User: The target is UPF0102 protein A3A24_02430, from Candidatus Buchananbacteria.
Target sequence: MINKNTGRLGENMAAEYLRTNGYHILRRNYHVRGGEIDIIAKQNQTLVFIEVKTRRQNAGGYPEEAVTPKKLKRMDLAIQNYLMQKRQPPKEMRIDVISIELDKLPLPRIHHLKNITLEQTCSF
Starting minibinder: MDAEEFKKFLKEIKKEAKEKGKSPDHEILIYYNFLRREWKDDPEKQKVLKEIEEILREEGFEHLIGL

Structure prediction before any mutation:
Amino acid sequence: MINKNTGRLGENMAAEYLRTNGYHILRRNYHVRGGEIDIIAKQNQTLVFIEVKTRRQNAGGYPEEAVTPKKLKRMDLAIQNYLMQKRQPPKEMRIDVISIELDKLPLPRIHHLKNITLEQTCSF
Amino acid sequence: MDAEEFKKFLKEIKKEAKEKGKSPDHEILIYYNFLRREWKDDPEKQKVLKEIEEILREEGFEHLIGL
């Protein structure tokens, strides 16, 4: 079982990163049957759905973090549910990944991957 | 995390920013504000936070305190 403190710290770090970068956080840990989004935020007029990944990193590597097609479908289900509750559709929306590395430093490193696509989520 | 560990971490942030030709301010602010939130209800950690703030002042980052 992954340490719950590790996951919670990673999401809290991602949230602070977003706040400091001018995002307005709308929801955290949004769950529906069959789907979930870690963070829903707004940057200007863009609605941003964020997957937070918390990993321990081996020395010498920081590979791009992929969102699996299964995870993307779960996110899409939650996204559709969230949007059905809004009277006005967003002008733009995107899916981002924030990767939190917990390896060698006393505080985590943050990597923000904006506007992921299926090709990026399915690295070969 | 204690003040000495933060000072080492600050040194790493500064080094990485210099290598990339960027100001370290933004990244320092993220971590400093993270610690303020995580430690807000812990009196012992509040003492460490004050030491961290003194380090920020000494290292020329006083403008980040309280943002």
The structures and binding effects discussed here are all computed; none comes from an experiment. Does mutating phenylalanine 34 to glycine, in the binder's second helix, bring about stronger predicted binding than that of the starting design?

Reply: No, predicted binding weakens, by a large margin. Phe34 packs against the target's Leu9, Asn12, Met13 and Glu16. Gly34 has no side chain to fill that space, and the model can't place the residue with confidence. The likely reason is the loss of a large nonpolar surface. The starting design remains the running best.

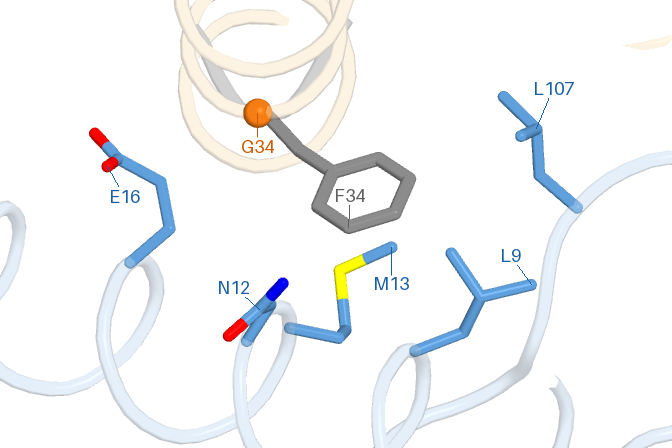
Phenylalanine 34 to glycine, with the old side chain in gray, the new residue in orange and the target's Leu9, Asn12, Met13, Glu16 and Leu107 in blue. The close-ups each come from a single predicted structure, whose polar contacts are dashed; the text follows the consensus of the predictions, so the two can differ.

User: Is the glutamate 38 to arginine mutant, one helical turn further along, a weaker or stronger partner for the target?

Reply: Weaker, the predictions say, and again by a lot. Glu38 packs on the target's Leu9 and hydrogen-bonds to its Asn12. With arginine there, no reliable placement emerges. The mutation swaps a negative side chain for a longer, positive one, which probably doesn't suit this spot. Glu38 stays.

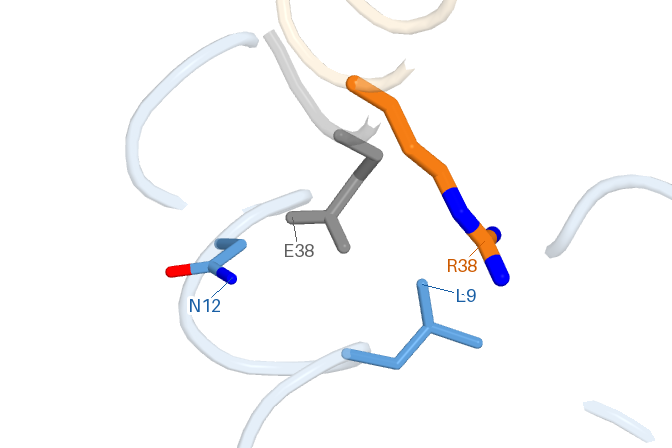
Glutamate 38 to arginine, beside the target's Leu9 and Asn12.

User: Could isoleucine 13 to valine, in the first helix, boost the binder's avidity for the target?

Reply: Yes, it is predicted to boost binding, by a clear step. Yet the contacts don't explain why. Ile13 has no steady contact with the target, and Val13 only grazes Leu107. Elsewhere, the binder's Tyr31 even loses a hydrogen bond to the backbone of the target's Pro108. Val13 is carried forward in the new running best.

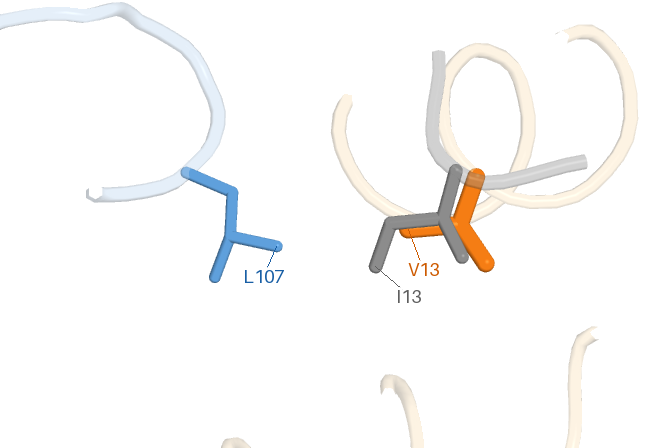
Isoleucine 13 to valine, near the target's Leu107.

User: On that background, does asparagine 33 to arginine, in the second helix, bring about stronger binding than that of the running best?

Reply: Yes, stronger binding is predicted. Asn33 packs against the target's Glu16. Arg33 keeps that contact and adds a hydrogen bond to the target's Thr20. A positive side chain beside an acidic one is a sensible match, and the extra length may be what lets it reach Thr20. Arg33 joins Val13 in the running best.

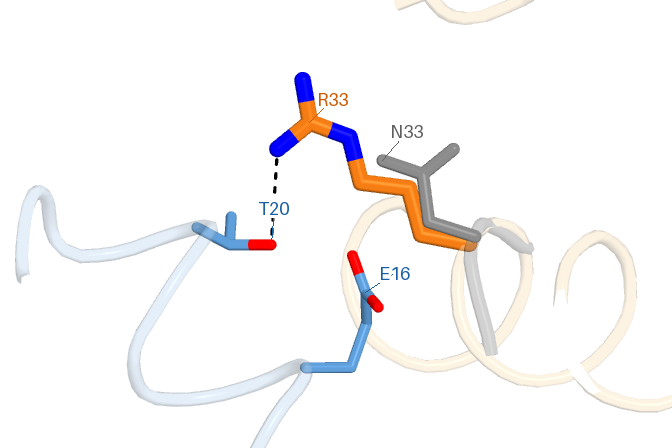
Asparagine 33 to arginine, with the target's Glu16 and Thr20.

User: Back at position 34, is the phenylalanine 34 to tyrosine mutant a weaker or stronger partner?

Reply: Weaker, it appears from the modelling, and by a large margin. The listed contacts are the same before and after: both side chains pack on the target's Asn12, Met13 and Glu16. What differs is tyrosine's added hydroxyl, so the inference is that this pocket has little tolerance for a polar group on the ring. Phe34 stays.

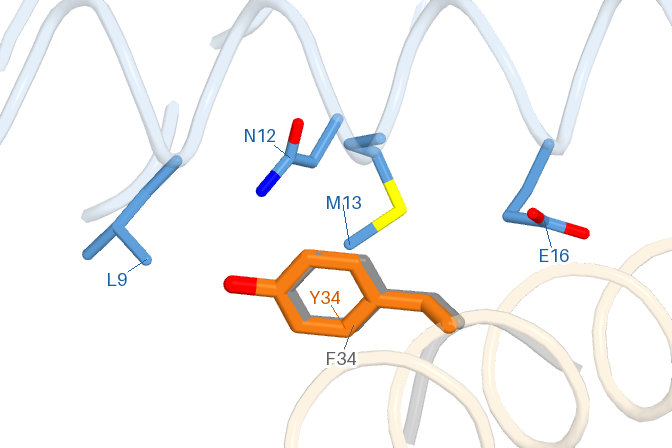
Phenylalanine 34 to tyrosine, with the target's Leu9, Asn12, Met13 and Glu16.

User: Methionine is nonpolar and has no hydroxyl. Could phenylalanine 34 to methionine boost avidity?

Reply: No, the prediction is for weaker binding, once more by a lot. The packing of Phe34 on Asn12, Met13 and Glu16 gives way to a side chain the model can't position confidently. Methionine is greasy but flexible and lacks a ring, which suggests that being nonpolar is not enough here. The running best is unchanged.

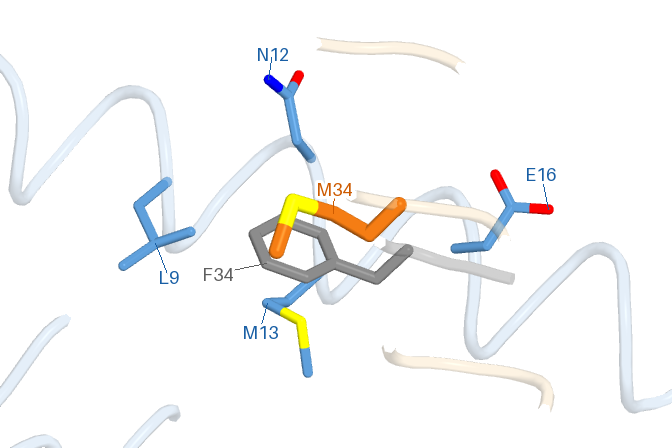
Phenylalanine 34 to methionine, with the target's Leu9, Asn12, Met13 and Glu16.

User: Does glutamate 12 to tryptophan, in the first helix, bring about stronger binding than that of the running best?

Reply: No, binding is predicted to weaken, though less drastically than in the position 34 mutants. Glu12 packs on the target's Pro106; Trp12 shifts to Leu107 and Arg109. That looks like a fair exchange on paper, so the contacts don't account for the loss. Glu12 is retained.

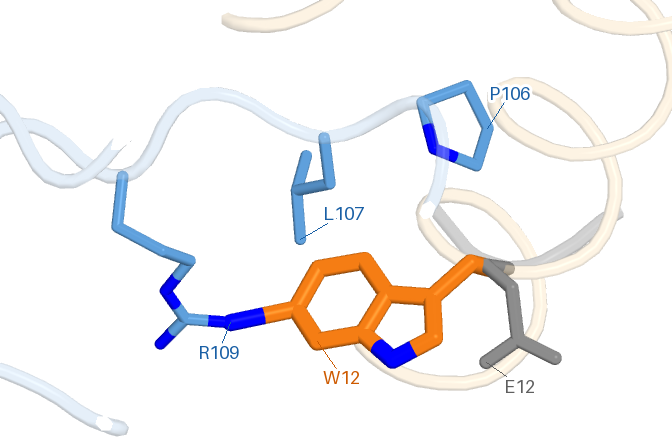
Glutamate 12 to tryptophan, with the target's Pro106, Leu107 and Arg109.

User: Is the arginine 37 to histidine mutant, in the second helix, a weaker or stronger partner for the target?

Reply: Weaker, by a wide margin in the predictions. Arg37 forms a salt bridge with the target's Glu16, despite having the like-charged Arg19 close by. His37 makes only light contact with Asn12 and Glu16. The binder's Phe34 also shifts, gaining Leu9 but losing Glu16. Histidine is shorter and often uncharged, so the lost salt bridge is the likeliest cause. Arg37 stays.

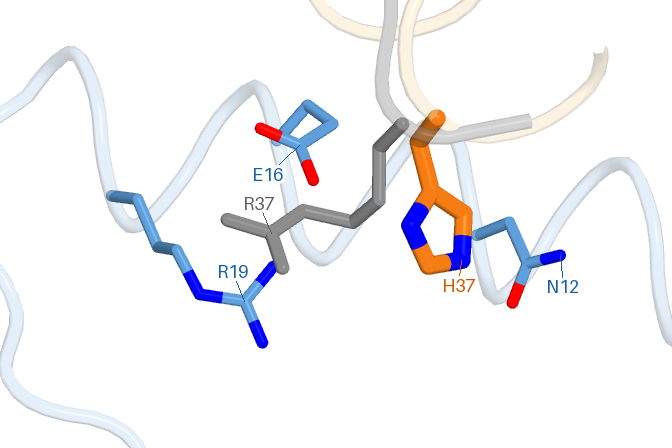
Arginine 37 to histidine, with the target's Asn12, Glu16 and Arg19.

User: Could phenylalanine 34 to histidine boost the binder's avidity? It keeps an aromatic ring.

Reply: No, binding is expected to weaken, and the predicted drop is large. Phe34's packing on Asn12, Met13 and Glu16 is replaced by a side chain with no dependable position. Histidine's ring is smaller and polar, so an aromatic ring alone doesn't seem to satisfy this site. Phe34 stays in the running best.

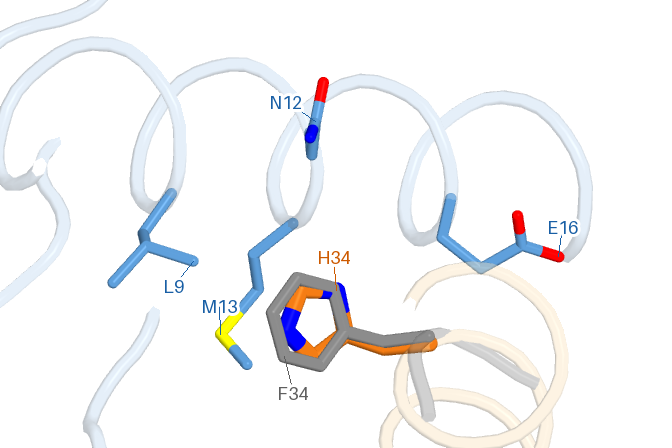
Phenylalanine 34 to histidine, with the target's Leu9, Asn12, Met13 and Glu16.

User: Does arginine 37 to asparagine bring about stronger binding than that of the running best?

Reply: No, weaker binding is predicted, though the fall is smaller than with histidine. The salt bridge to the target's Glu16 disappears, leaving Asn37 with a faint touch on that residue, and the binder's Phe34 loses its own contact there. Asparagine is short and neutral, so it can't replace arginine's charge. Arg37 holds its place.

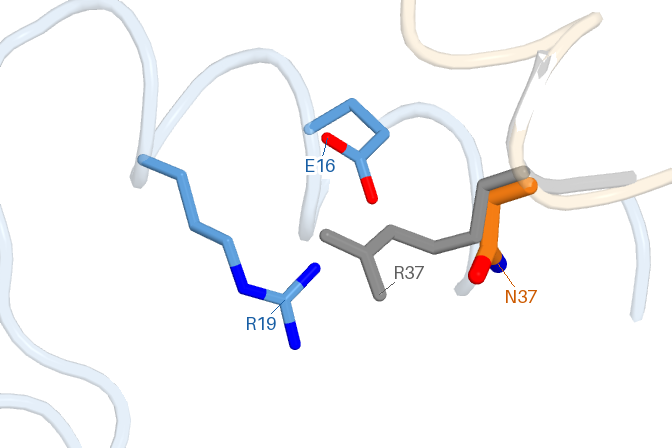
Arginine 37 to asparagine, with the target's Glu16 and Arg19.

User: Is the glutamate 38 to serine mutant a weaker or stronger partner?

Reply: Weaker, according to the model, and by a lot. In the running best, Glu38 has a salt bridge with the target's Arg8, packing on Leu9 and a hydrogen bond to Asn12. Ser38 can't be placed confidently. It is small and uncharged, so it probably can't stand in for any of the three. The mutation is dropped.

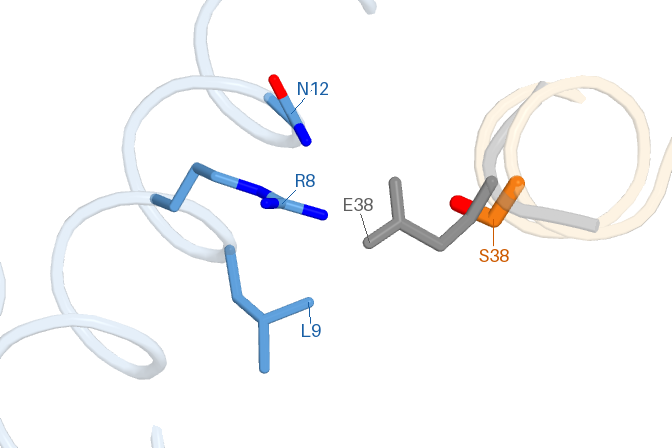
Glutamate 38 to serine, with the target's Arg8, Leu9 and Asn12.

User: Glutamine is nearly the same size as glutamate. Could glutamate 38 to glutamine boost avidity?

Reply: No, the computed effect is weaker binding, also by a large margin. Gln38 keeps the hydrogen bond to Asn12 but loses the salt bridge with Arg8 and the packing on Leu9. Since the two side chains are so alike in size, the missing negative charge is the natural suspect. Glu38 remains.

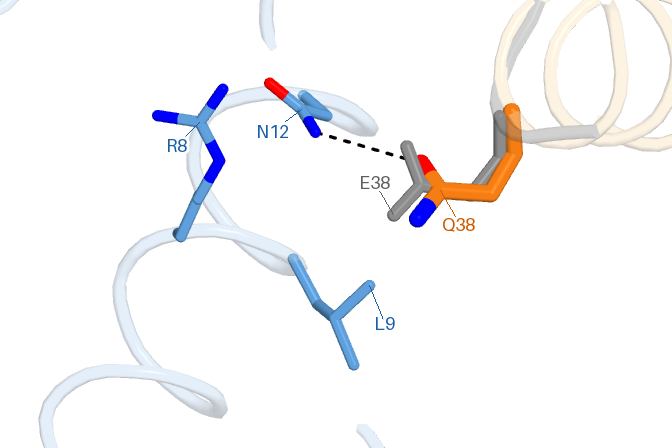
Glutamate 38 to glutamine, with the target's Arg8, Leu9 and Asn12.

User: Does phenylalanine 9 to alanine, in the first helix, bring about stronger binding than that of the running best?

Reply: Yes, stronger binding is predicted, even though contact is lost. Phe9 packs on the target's Pro106 and Leu107, while Ala9 keeps only Pro106. The contacts therefore don't explain the gain; they suggest only that a large ring isn't needed here. Ala9 is carried forward with Val13 and Arg33.

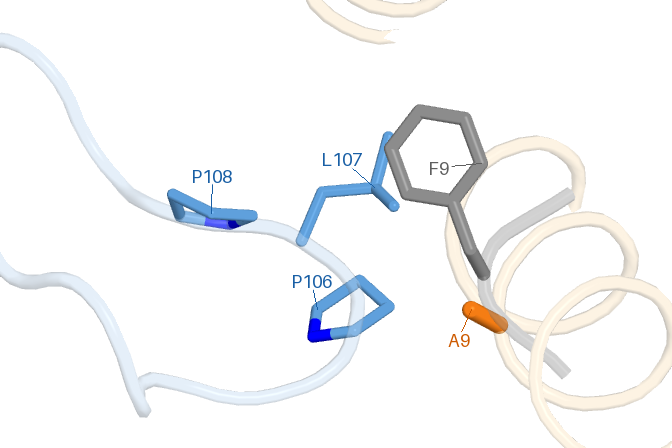
Phenylalanine 9 to alanine, with the target's Pro106, Leu107 and Pro108.

User: Is the alanine 9 to glycine mutant, smaller still, a weaker or stronger partner?

Reply: Weaker, it appears from the predictions, by a plain step. Ala9's packing on Pro106 thins to slight contact with Pro106 and Leu107, and the binder's Glu27 loses its contact with Leu107. Glycine also tends to loosen helices, which may contribute. Ala9 stays.

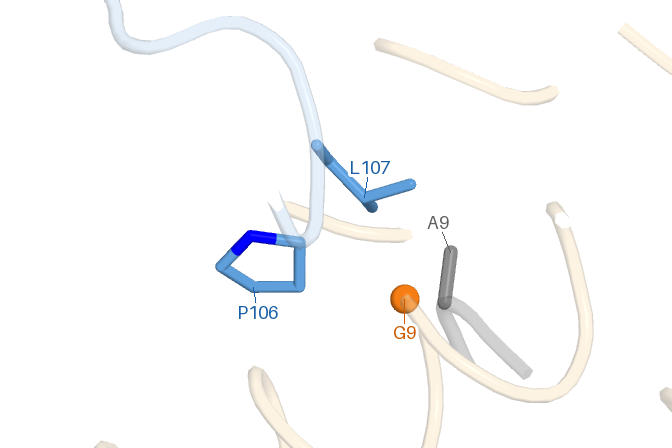
Alanine 9 to glycine, with the target's Pro106 and Leu107.

User: The running best has changed since tyrosine was tried at position 34. Could phenylalanine 34 to tyrosine boost avidity now?

Reply: No, weaker binding is still predicted, though the loss is smaller than before. Tyr34 again matches Phe34's packing on Asn12, Met13 and Glu16, but this time the binder's Glu38 loses its contact with Leu9. The added hydroxyl remains the simplest suspect. Phe34 stays.

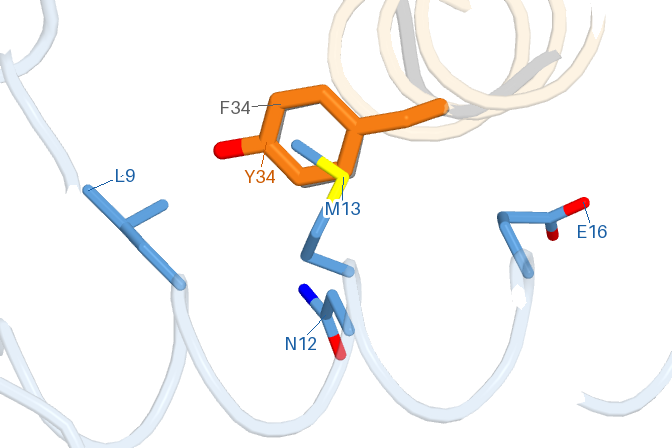
Phenylalanine 34 to tyrosine on the Ala9 background, with the target's Leu9, Asn12, Met13 and Glu16.

User: Does isoleucine 30 to tyrosine, in the second helix, bring about stronger binding than that of the running best?

Reply: No, binding is predicted to weaken greatly, despite more contacts. Ile30 packs on the target's Tyr17 and Thr20; Tyr30 keeps both and adds Ile110. The binder's Ala9 gains Leu107, and its His26 gains Tyr17. Tyrosine is bulkier and more polar than isoleucine, so a poorer fit is plausible, but the contact list doesn't show one. Ile30 is kept.

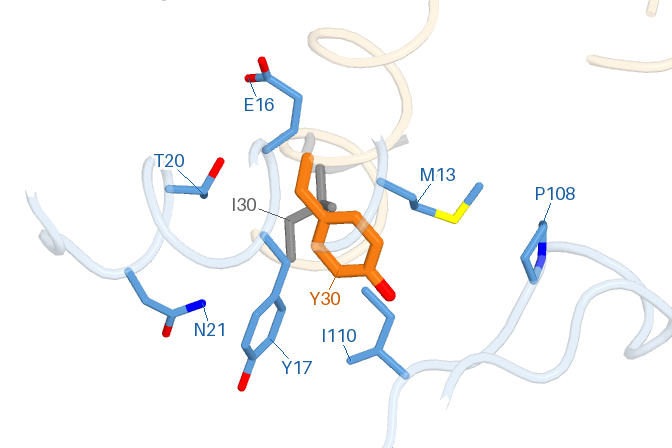
Isoleucine 30 to tyrosine, with the target's Tyr17, Thr20 and Ile110 among the residues drawn.

User: Is the arginine 37 to phenylalanine mutant a weaker or stronger partner for the target?

Reply: Weaker, on the model's reckoning, by a plain margin. Arg37's salt bridge with Glu16 and its packing on Arg19 are exchanged for packing on Asn12, and the binder's Phe34 loses Glu16. A nonpolar ring can't offset the acid's charge, which probably matters more than the new contact. Arg37 stays.

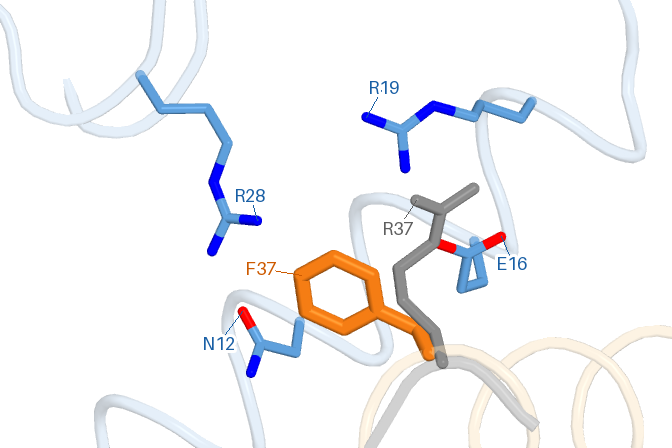
Arginine 37 to phenylalanine, with the target's Asn12, Glu16 and Arg19 among the residues drawn.

User: Which design is the overall best, and what does this target want from a binder?

Reply: The best is the running best with Ala9, Val13 and Arg33, predicted to bind far more strongly than the starting design.
Final binder: MDAEEFKKALKEVKKEAKEKGKSPDHEILIYYRFLRREWKDDPEKQKVLKEIEEILREEGFEHLIGL

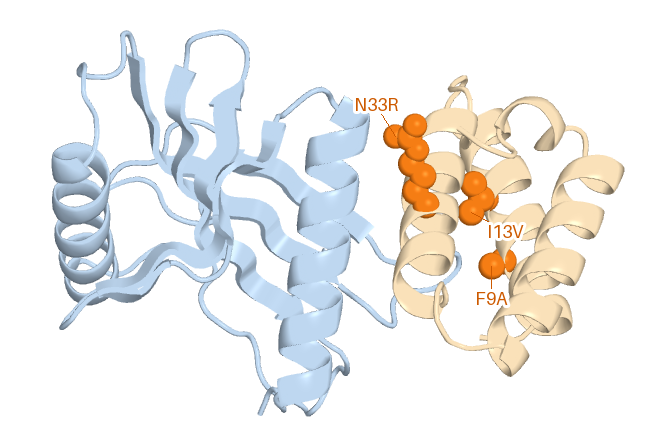
The whole final complex, with the target in pale blue, the binder in pale orange and the side chains that differ from the start as orange spheres.

The predictions favor a second helix that carries most of the interface. Position 34 wants phenylalanine, a nonpolar aromatic: glycine, methionine, histidine and tyrosine, the last tried twice, all lose. Position 38 wants glutamate's negative charge near the target's Arg8, along with its reach to Asn12; arginine, serine and glutamine all fall far short. Position 37 wants arginine, positive and long enough to pair with Glu16, rather than histidine, asparagine or phenylalanine. Arginine at 33 also suits the Glu16 and Thr20 area better than asparagine does. At 30, isoleucine is favored over tyrosine, the only alternative tried.

The first helix, facing Pro106 and Leu107, seems to prefer modest side chains: alanine at 9 over both phenylalanine and glycine, valine at 13 over isoleucine, and glutamate at 12 over tryptophan. Why is less certain, because the contacts explain little there. His26, Leu29 and Tyr31 also touch the target but were never varied, so their importance is untested.

What to avoid, as far as the predictions go, is removing charges that pair with Arg8 or Glu16, putting polar groups on the ring at 34, and assuming that more contacts mean a stronger predicted binder.